A binder for this site on the core-binding (CB) domain-containing protein from Thermoprotei faces a mixed surface. Leucine and isoleucine side chains lie among acidic and basic groups on the helices, and the neighbouring loops carry lysines. The problem is to cover nonpolar surface without leaving buried polar groups unpaired.

Target sequence: MKELILLLAREQGGKEPVKISYRDYLNILSDIKKSTPLDLEVKKIYNAYVEKYVNELVTTRILKILKNKNIPKNTIDSEILKFLNAIIKVYTAILQGKILVSNDYRIPVKVLKNYILDQTIARELKIPQKLKKGEVVLMPLRIALPLHILGFVEVEF

Starting binder, a 118-residue nanobody: QVQLVESGGGLVQAGGSLRLSCAASRSDDDIDPHGWYRQAPGKQRELVADITSFGSTKYADSVKGRFTIARDNAKNTAYLQMNSLKPEDTAVYYCNADDEEKGGEQLWGQGTQVTVSS

Folding the sequences together gives this model.
């Protein structure tokens, strides 16, 4: 796991998330595989350290995004980091009071595209089966966030 | 039609130094220069040096301790510092990059001649 440790050290030493190209990603995975011990008990310890270093890497990268909000272009995790940043923006707006959350965990969203939901799904979510572009609907937060990120609704704030 | 542009080659006496650079013909964040290969007449192209975006390096045994690969991530440029040059280092040196917009497709420069005279 030499390549993973070198990446983590570089990540911990800078302010910006390190760019992880697809080539770098494959190189790290290949190095982990080649360095995995054959002995089953030693392999368990090895895998525990790989998990520990990956968790440290992910945590450090996320903290940098929270602090700087700068997402590196052309890194293997760029779309994941953009998704997290979008969630954080809505979460921040909720805690600021710019988006009001109901006691049943709904938020207002503006429908951006016409859509007809499955009748069972609409009933379970307690939202209109026919969603019309431009209308404001109270949606459960757990549904509103993915739809906002995918561009089907806009979270009002 | 992005091209890699190598520079810094030329004629040098044995024991001398050269520094090669490699950058895309246009400023393009999608091109990732990472390696140098060389080909002498009548020989196969061989890896000289390679570097990851986080600074991990790999060298051919014949150049270890004499050559140093570096990159400037801000300029998206790869460099090869060649010290203590020998006549055996005479070759065409090629830059290698990934085109990240095209899923990591390999790009090659046209090469720069390095000639080491005794």
């Amino acid at each position: 796991m030499k390549e993973l440790i070198l990446l983590l050290a570089r990540e911990q030493g800078g302010k910006e998330p390190v760019k992880i190209s697809y080539r770098d990603y494959l190189n790290i995975l290949s190095d982990i595989k080649k360095s995995t011990p054959l002995d089953l008990e030693v392999k368990k310890i090895y895998n525990a350290y790989v998990e520990k270093y990956v968790n440290e890497l992910v945590t450090t990268r996320i903290l940098k995004i929270l602090k700087n909000k700068n997402i590196p272009k052309n890194t293997i995790d760029s779309e994941i980091l953009k998704f997290l940043n979008a969630i954080i923006k809505v979460y921040t707006a909720i805690l600021q009071g710019k988006i009001l959350v109901s006691n049943d965990y709904r938020i207002p969203v503006k429908v951006l595209k016409n859509y007809i939901l499955d009748q069972t799904i609409a009933r379970e979510l307690k939202i209109p089966q026919k969603l019309k572009k431009g209308e404001v609907v109270l949606m459960p937060l757990r549904i509103a966030l993915p739809l906002h990120i995918l561009g089907f609704v806009e979270v009002e704030f | 039609q992005v091209q890699l542009v190598e520079s810094g080659g030329g004629l040098v006496q044995a024991g001398g130094s050269l520094r090669l650079s490699c950058a895309a013909s246009r400023s393009d964040d999608d091109i990732d220069p990472h390696g140098w290969y060389r080909q002498a007449p009548g020989k196969q192209r061989e890896l000289v040096a390679d570097i990851t975006s986080f600074g991990s390096t790999k060298y051919a045994d014949s150049v270890k301790g004499r050559f140093t690969i570096a990159r400037d991530n801000a300029k998206n440029t790869a460099y090869l510092q060649m010290n203590s040059l020998k006549p055996e280092d005479t070759a065409v040196y090629y830059c290698n990059a990934d085109d990240e917009e095209k899923g990591g497709e390999q790009l090659w420069g046209q090469g720069t001649q390095v000639t080491v005279s005794s």

Numbering runs sequentially along each chain and follows no antibody scheme. Every structure and every effect on binding described here comes from computation, not experiment.

## Candidate 1: S53->A and S56->D

If S53->A and S56->D are introduced into CDR2, binding is predicted to weaken. In the starting design, S53 hydrogen-bonds to target D24 and the backbone of target K19, while S56 hydrogen-bonds to target E3. The variant cannot be placed reliably. Losing the hydroxyl at 53 or putting an acid beside target E3 could each be responsible. The starting design remains the running best.

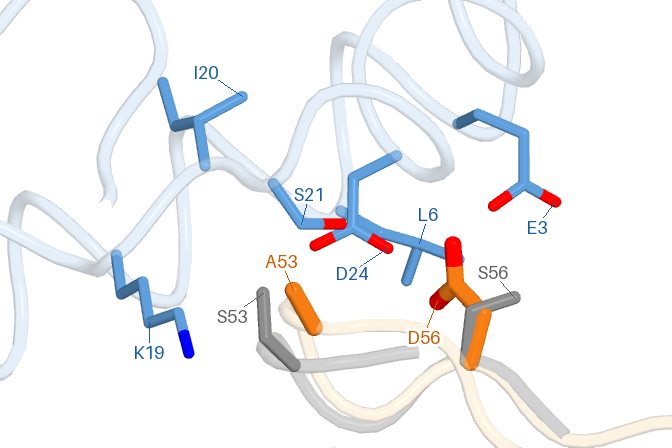
S53->A and S56->D overlaid on the earlier pose near target E3, K19 and D24, with old side chains gray, new ones orange and target residues blue. Only one of the repeated predictions is pictured each time, with dashes for its possible hydrogen bonds; only those that persist from model to model count as bonds in the text.

## Candidate 2: F54->L

Set against the running best, the F54->L variant shows inferior predicted binding. F54, in CDR2, rests against target L6, L7, R10, D24 and I28, and with leucine no dependable pose emerges. Hydrophobicity alone seems insufficient, so the ring's size or flatness probably matters. F54 stays.

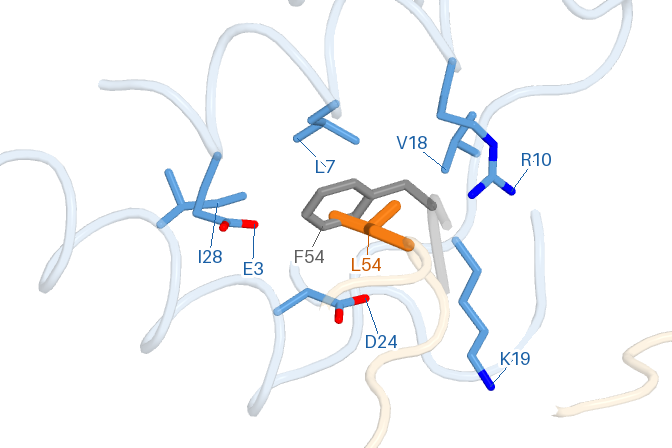
F54->L among target L7, R10, D24 and I28.

## Candidate 3: F54->Y

The binder bearing F54->Y is predicted to outperform the running best. Tyrosine keeps the packing against target L6, L7, R10, D24 and I28, and also touches and hydrogen-bonds to target E3. The ring likely covers the nonpolar patch while the hydroxyl pairs with its polar edge. Y54 is carried forward.

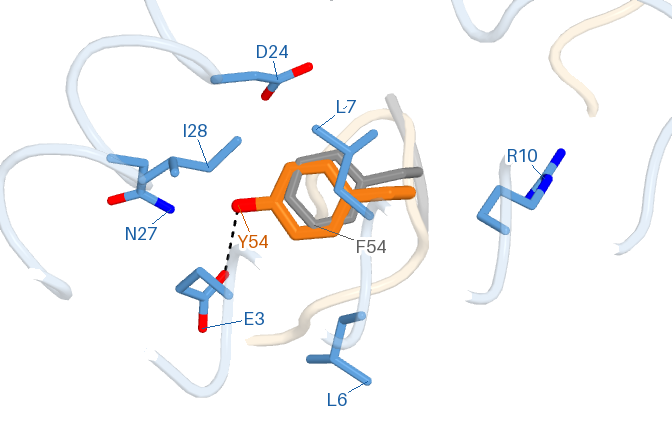
F54->Y with target E3, L6, L7, R10, D24 and I28.

## Candidate 4: Y54->G

Y54->G is evaluated next and badly hurts modelled binding. Glycine removes both the ring lying against the target's helices and the hydroxyl that reaches target E3, and no trustworthy pose remains. Added loop flexibility may compound the loss. Y54 stays.

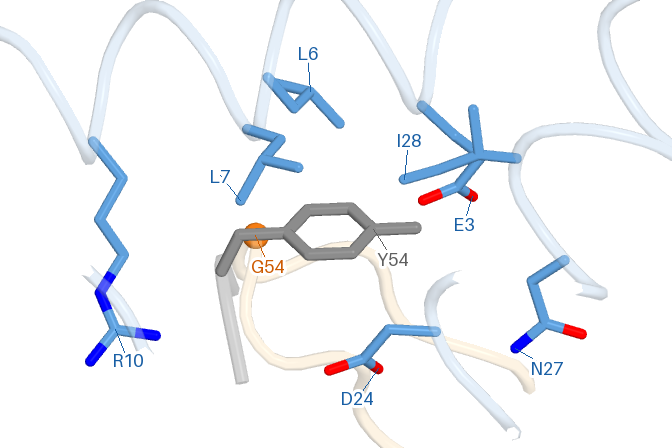
Y54->G with target E3, L6, L7 and I28.

## Candidate 5: D50->N and S56->P

Against the target, D50->N with S56->P makes for a worse binder in the model. In CDR2, the salt bridge from D50 to target R23 dwindles to a glancing contact, and P56 leans on target L6 where serine had hydrogen-bonded to target E3. Gains elsewhere, including a salt bridge from binder D32 to target K19, apparently do not compensate. Either lost polar contact could explain the result, and the pair is dropped.

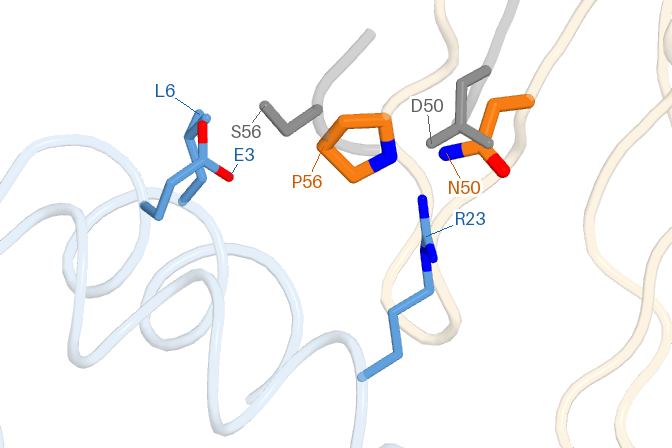
S56->P and D50->N with target E3, L6 and R23.

## Candidate 6: D29->Y and G55->D

For predicted binding, D29->Y with G55->D is beneficial. In CDR1, D29 by now has a backbone hydrogen bond to target K19, whereas Y29 makes no lasting contact. In CDR2, a glycine without a steady partner becomes an aspartate that forms a salt bridge with target R10.

Binder D32, D98 and E100 also gain salt bridges to target K19, while binder D30 loses a hydrogen bond to target N74 and E100 loses packing there. Better charge pairing is a plausible cause, though neither mutation is tested alone. Both join the running best.

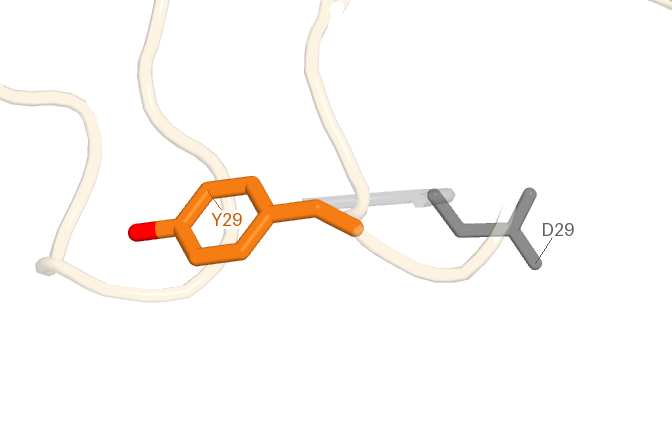
D29->Y, with the old binder overlaid on the new pose and no target residue near enough to draw.

## Candidate 7: S53->N and Y54->R

If S53->N and Y54->R are introduced, the computed verdict is severe impairment. In the running best, S53 bonds to target K19 and D24, and Y54 now hydrogen-bonds to target N27 as well as E3. The variant finds no reliable placement. Arginine may be repelled by target R10, and asparagine may crowd the serine's space. Neither is kept.

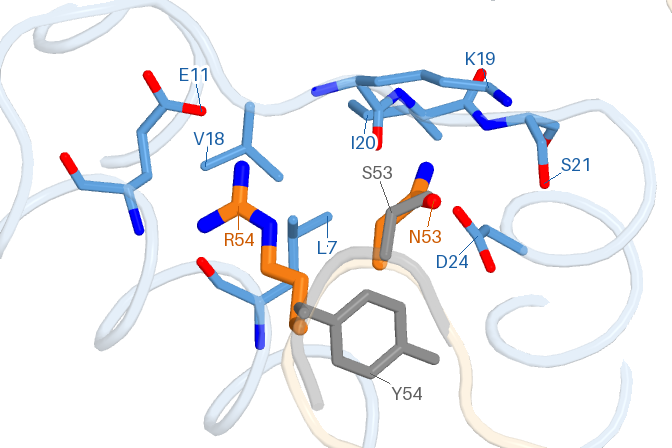
Y54->R and S53->N overlaid on the earlier pose, near target L7, E11, K19 and D24.

## Candidate 8: T52->K and D98->W

Compared with the running best, the variant with T52->K and D98->W has far inferior predicted binding. T52 only brushes target D24 and N27, while D98 in CDR3 forms a salt bridge with target K19. The new pose is too uncertain to read. Tryptophan forfeits that charge pairing and lysine adds positive charge near target R23, so either could contribute. Both are discarded.

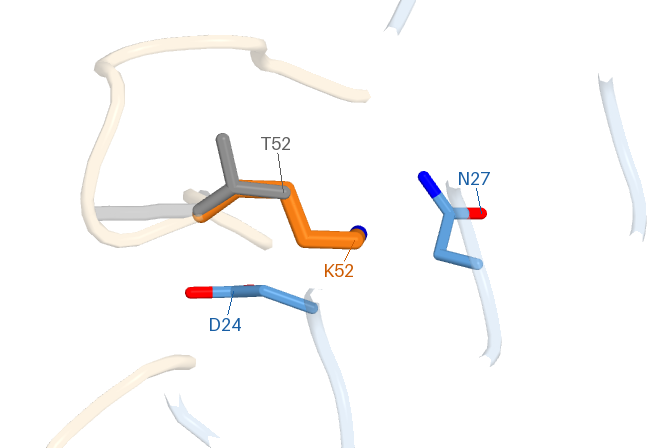
T52->K beside target D24 and N27.

## Candidate 9: S53->Y and G103->S

The binder bearing S53->Y and G103->S falls far short of the running best in the prediction. Y53 lies against target K19 and S21 and keeps the backbone hydrogen bond to target D24, but serine's side-chain bonds are gone. In CDR3, position 103 loses its faint contact with target N74, and D98 loses its salt bridge to target K19. Extra bulk at 53 seems a poor substitute for a closely placed hydroxyl, although S103 may share the cost. The running best stands.

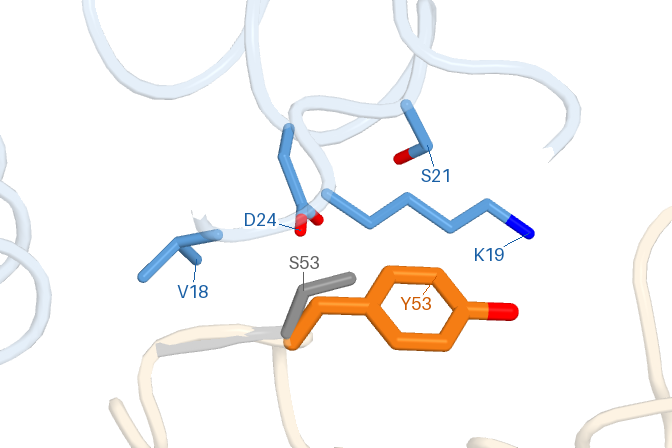
S53->Y with target V18, K19, S21 and D24.

## Candidate 10: Y54->A

On evaluation, Y54->A greatly hurts predicted binding. A methyl group cannot span the target patch around L6, L7 and I28 or reach target E3 and N27, and the complex is left poorly defined. Since alanine fares badly too, the glycine result probably reflects the missing side chain more than flexibility. Y54 stays.

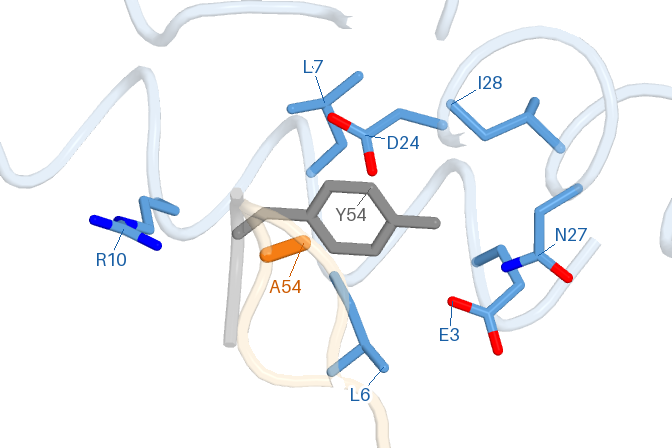
Y54->A with target E3, L6, L7, N27 and I28.

## Candidate 11: S53->A and G104->V

S53->A with G104->V is expected to make a much worse binder. Of serine's contacts, A53 retains only the backbone hydrogen bond to target D24. In CDR3, position 104 trades a light touch on target N74 for packing against target Y22. Binder D98 and E100 lose their salt bridges to target K19, and binder D30 shifts from target K73 to K19. The missing hydroxyl and a disturbed CDR3 may both matter, and neither mutation is kept.

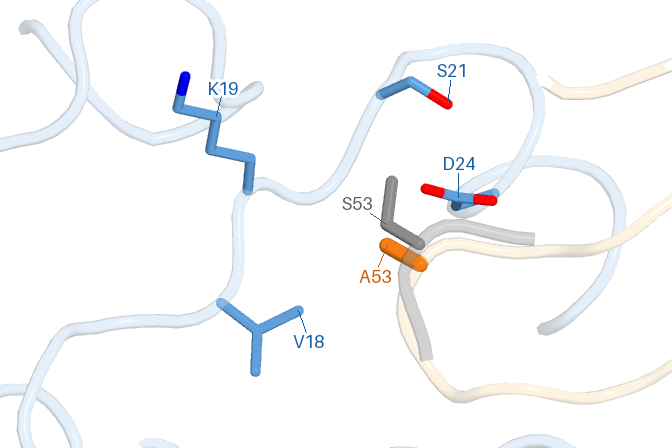
S53->A with target V18, K19, S21 and D24.

## Candidate 12: Y54->H and G104->K

For modelled binding, Y54->H with G104->K is very harmful. Y54 is broadly engaged and G104 just grazes target N74, but their replacements yield no credible pose. Histidine, though aromatic, may be too small and polar for the patch, and lysine brings positive charge toward already basic target loops. The running best is unchanged.

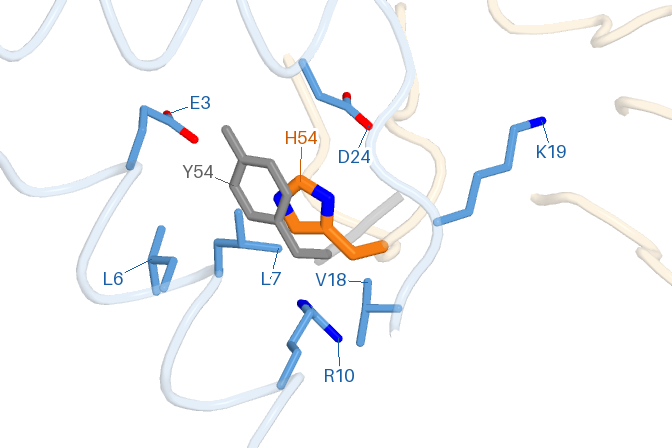
Y54->H with target E3, L6, L7, R10 and D24.

## Candidate 13: G103->S and G104->E

Introducing G103->S and G104->E brings a large predicted impairment. Both glycines merely skim target N74, and neither replacement holds a contact, so local contacts do not explain the drop. Elsewhere, binder D30 and D98 lose salt bridges to target K73 and K19, respectively, and E100 loses a hydrogen bond to target N74. The glycines may permit a CDR3 shape that positions other residues. They are retained.

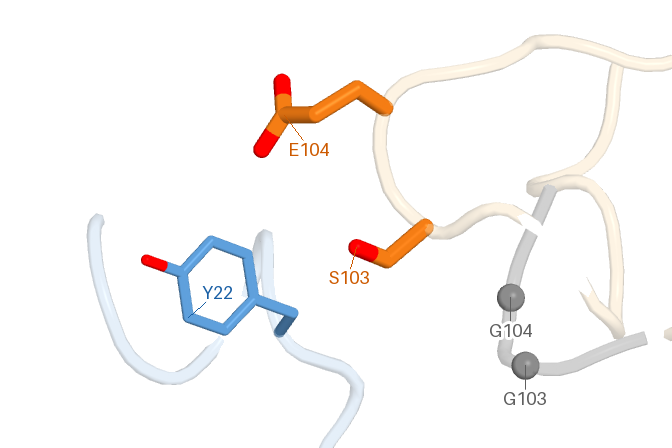
G103->S and G104->E near target Y22, with the old binder overlaid on the new pose.

## Candidate 14: I51->L and E100->F

Set beside the running best, the variant with I51->L and E100->F is computed to bind far less well. Position 51 loses a marginal contact with target R23. F100 rests against target K19, S21 and N74, but gives up glutamate's salt bridge to K19 and hydrogen bonds to N74. Binder D30 and D98 lose their salt bridges too. These polar target loops seem to prefer an acid to a ring, though L51 may contribute. Both mutations are dropped.

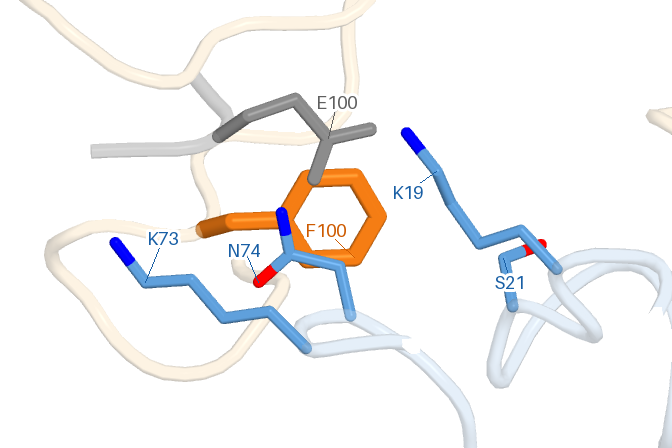
E100->F with target K19, S21, K73 and N74.

## Candidate 15: D50->N and T52->Y

The binder bearing D50->N and T52->Y outperforms the running best in the model. Where T52 hardly reaches target D24 and N27, Y52 lies across target R23, D24 and N27 and hydrogen-bonds to N27. D50 has no steady contact by this stage, so, unlike in candidate 5, asparagine costs no salt bridge, and it lightly touches target R23. The contacts point toward tyrosine, but no variant isolates it. Both are carried forward.

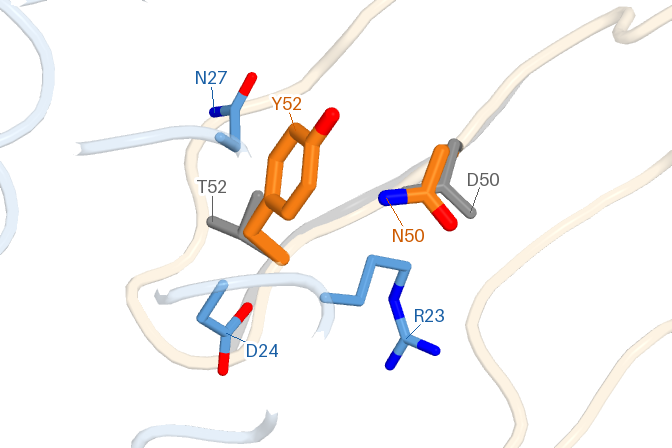
T52->Y and D50->N with target R23, D24 and N27.

## Candidate 16: S53->G and Y54->I

When evaluated, S53->G with Y54->I sharply reduces predicted binding. The pair removes the serine hydroxyl that bonds to target D24 and the tyrosine that bonds to target E3 and N27, and no reliable pose results. Like leucine, isoleucine probably cannot reproduce the ring's packing. Neither mutation is kept.

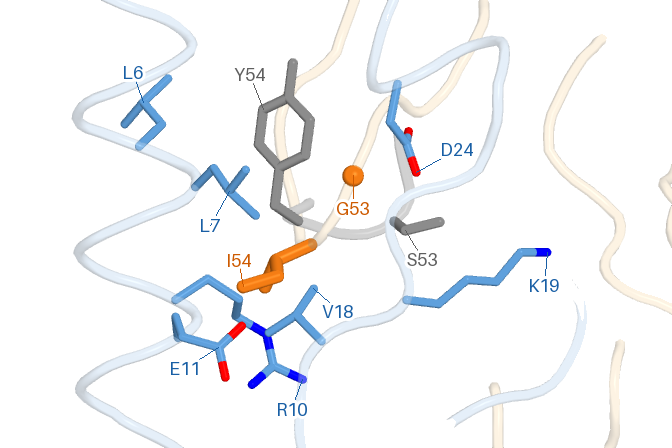
Y54->I and S53->G overlaid on the earlier pose, near target L6, L7, K19 and D24.

## Candidate 17: Y54->I and S56->Y

Y54->I with S56->Y makes for a far worse binder by prediction. Both original side chains hydrogen-bond to target E3, and the variant's placement is uncertain. A tyrosine at 56 apparently cannot stand in for the one at 54, and may carry its own cost. The running best stands.

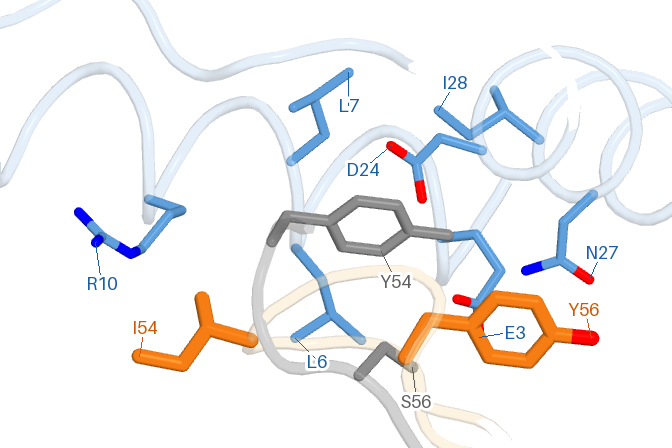
Y54->I and S56->Y overlaid on the earlier pose, near target E3, L6, R10 and N27.

## What the target favors

The overall best is candidate 15, carrying D29->Y, D50->N, T52->Y, F54->Y and G55->D. It is predicted to bind far better than the starting design, with a confidently modelled interface.

Final sequence: QVQLVESGGGLVQAGGSLRLSCAASRSDYDIDPHGWYRQAPGKQRELVANIYSYDSTKYADSVKGRFTIARDNAKNTAYLQMNSLKPEDTAVYYCNADDEEKGGEQLWGQGTQVTVSS

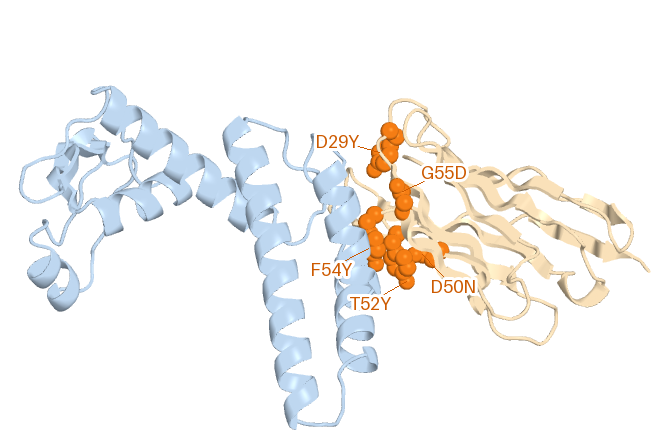
The whole final complex, with the target pale blue, the binder pale orange and side chains that differ from the start as orange spheres.

The predictions favor an interface centred on CDR2. The clearest preference is tyrosine at binder position 54, its ring against target L6, L7 and I28 and its hydroxyl reaching target E3 and N27. Evidence from paired mutations supports a small hydroxyl side chain at 53 for target D24, serine at 56 for target E3, tyrosine at 52 across target R23, D24 and N27, and an acid at 55 for target R10.

Around this core, the favored binder meets basic groups with acids: D30 for target K73, and D32, D98 and E100 for target K19, with D98 and H34 also engaging target R23. The predictions argue against small or aliphatic residues at 54. Less directly, they also argue against histidine or arginine there, resizing S53, exchanging D98 or E100 for aromatics, and replacing the glycines at 103 and 104.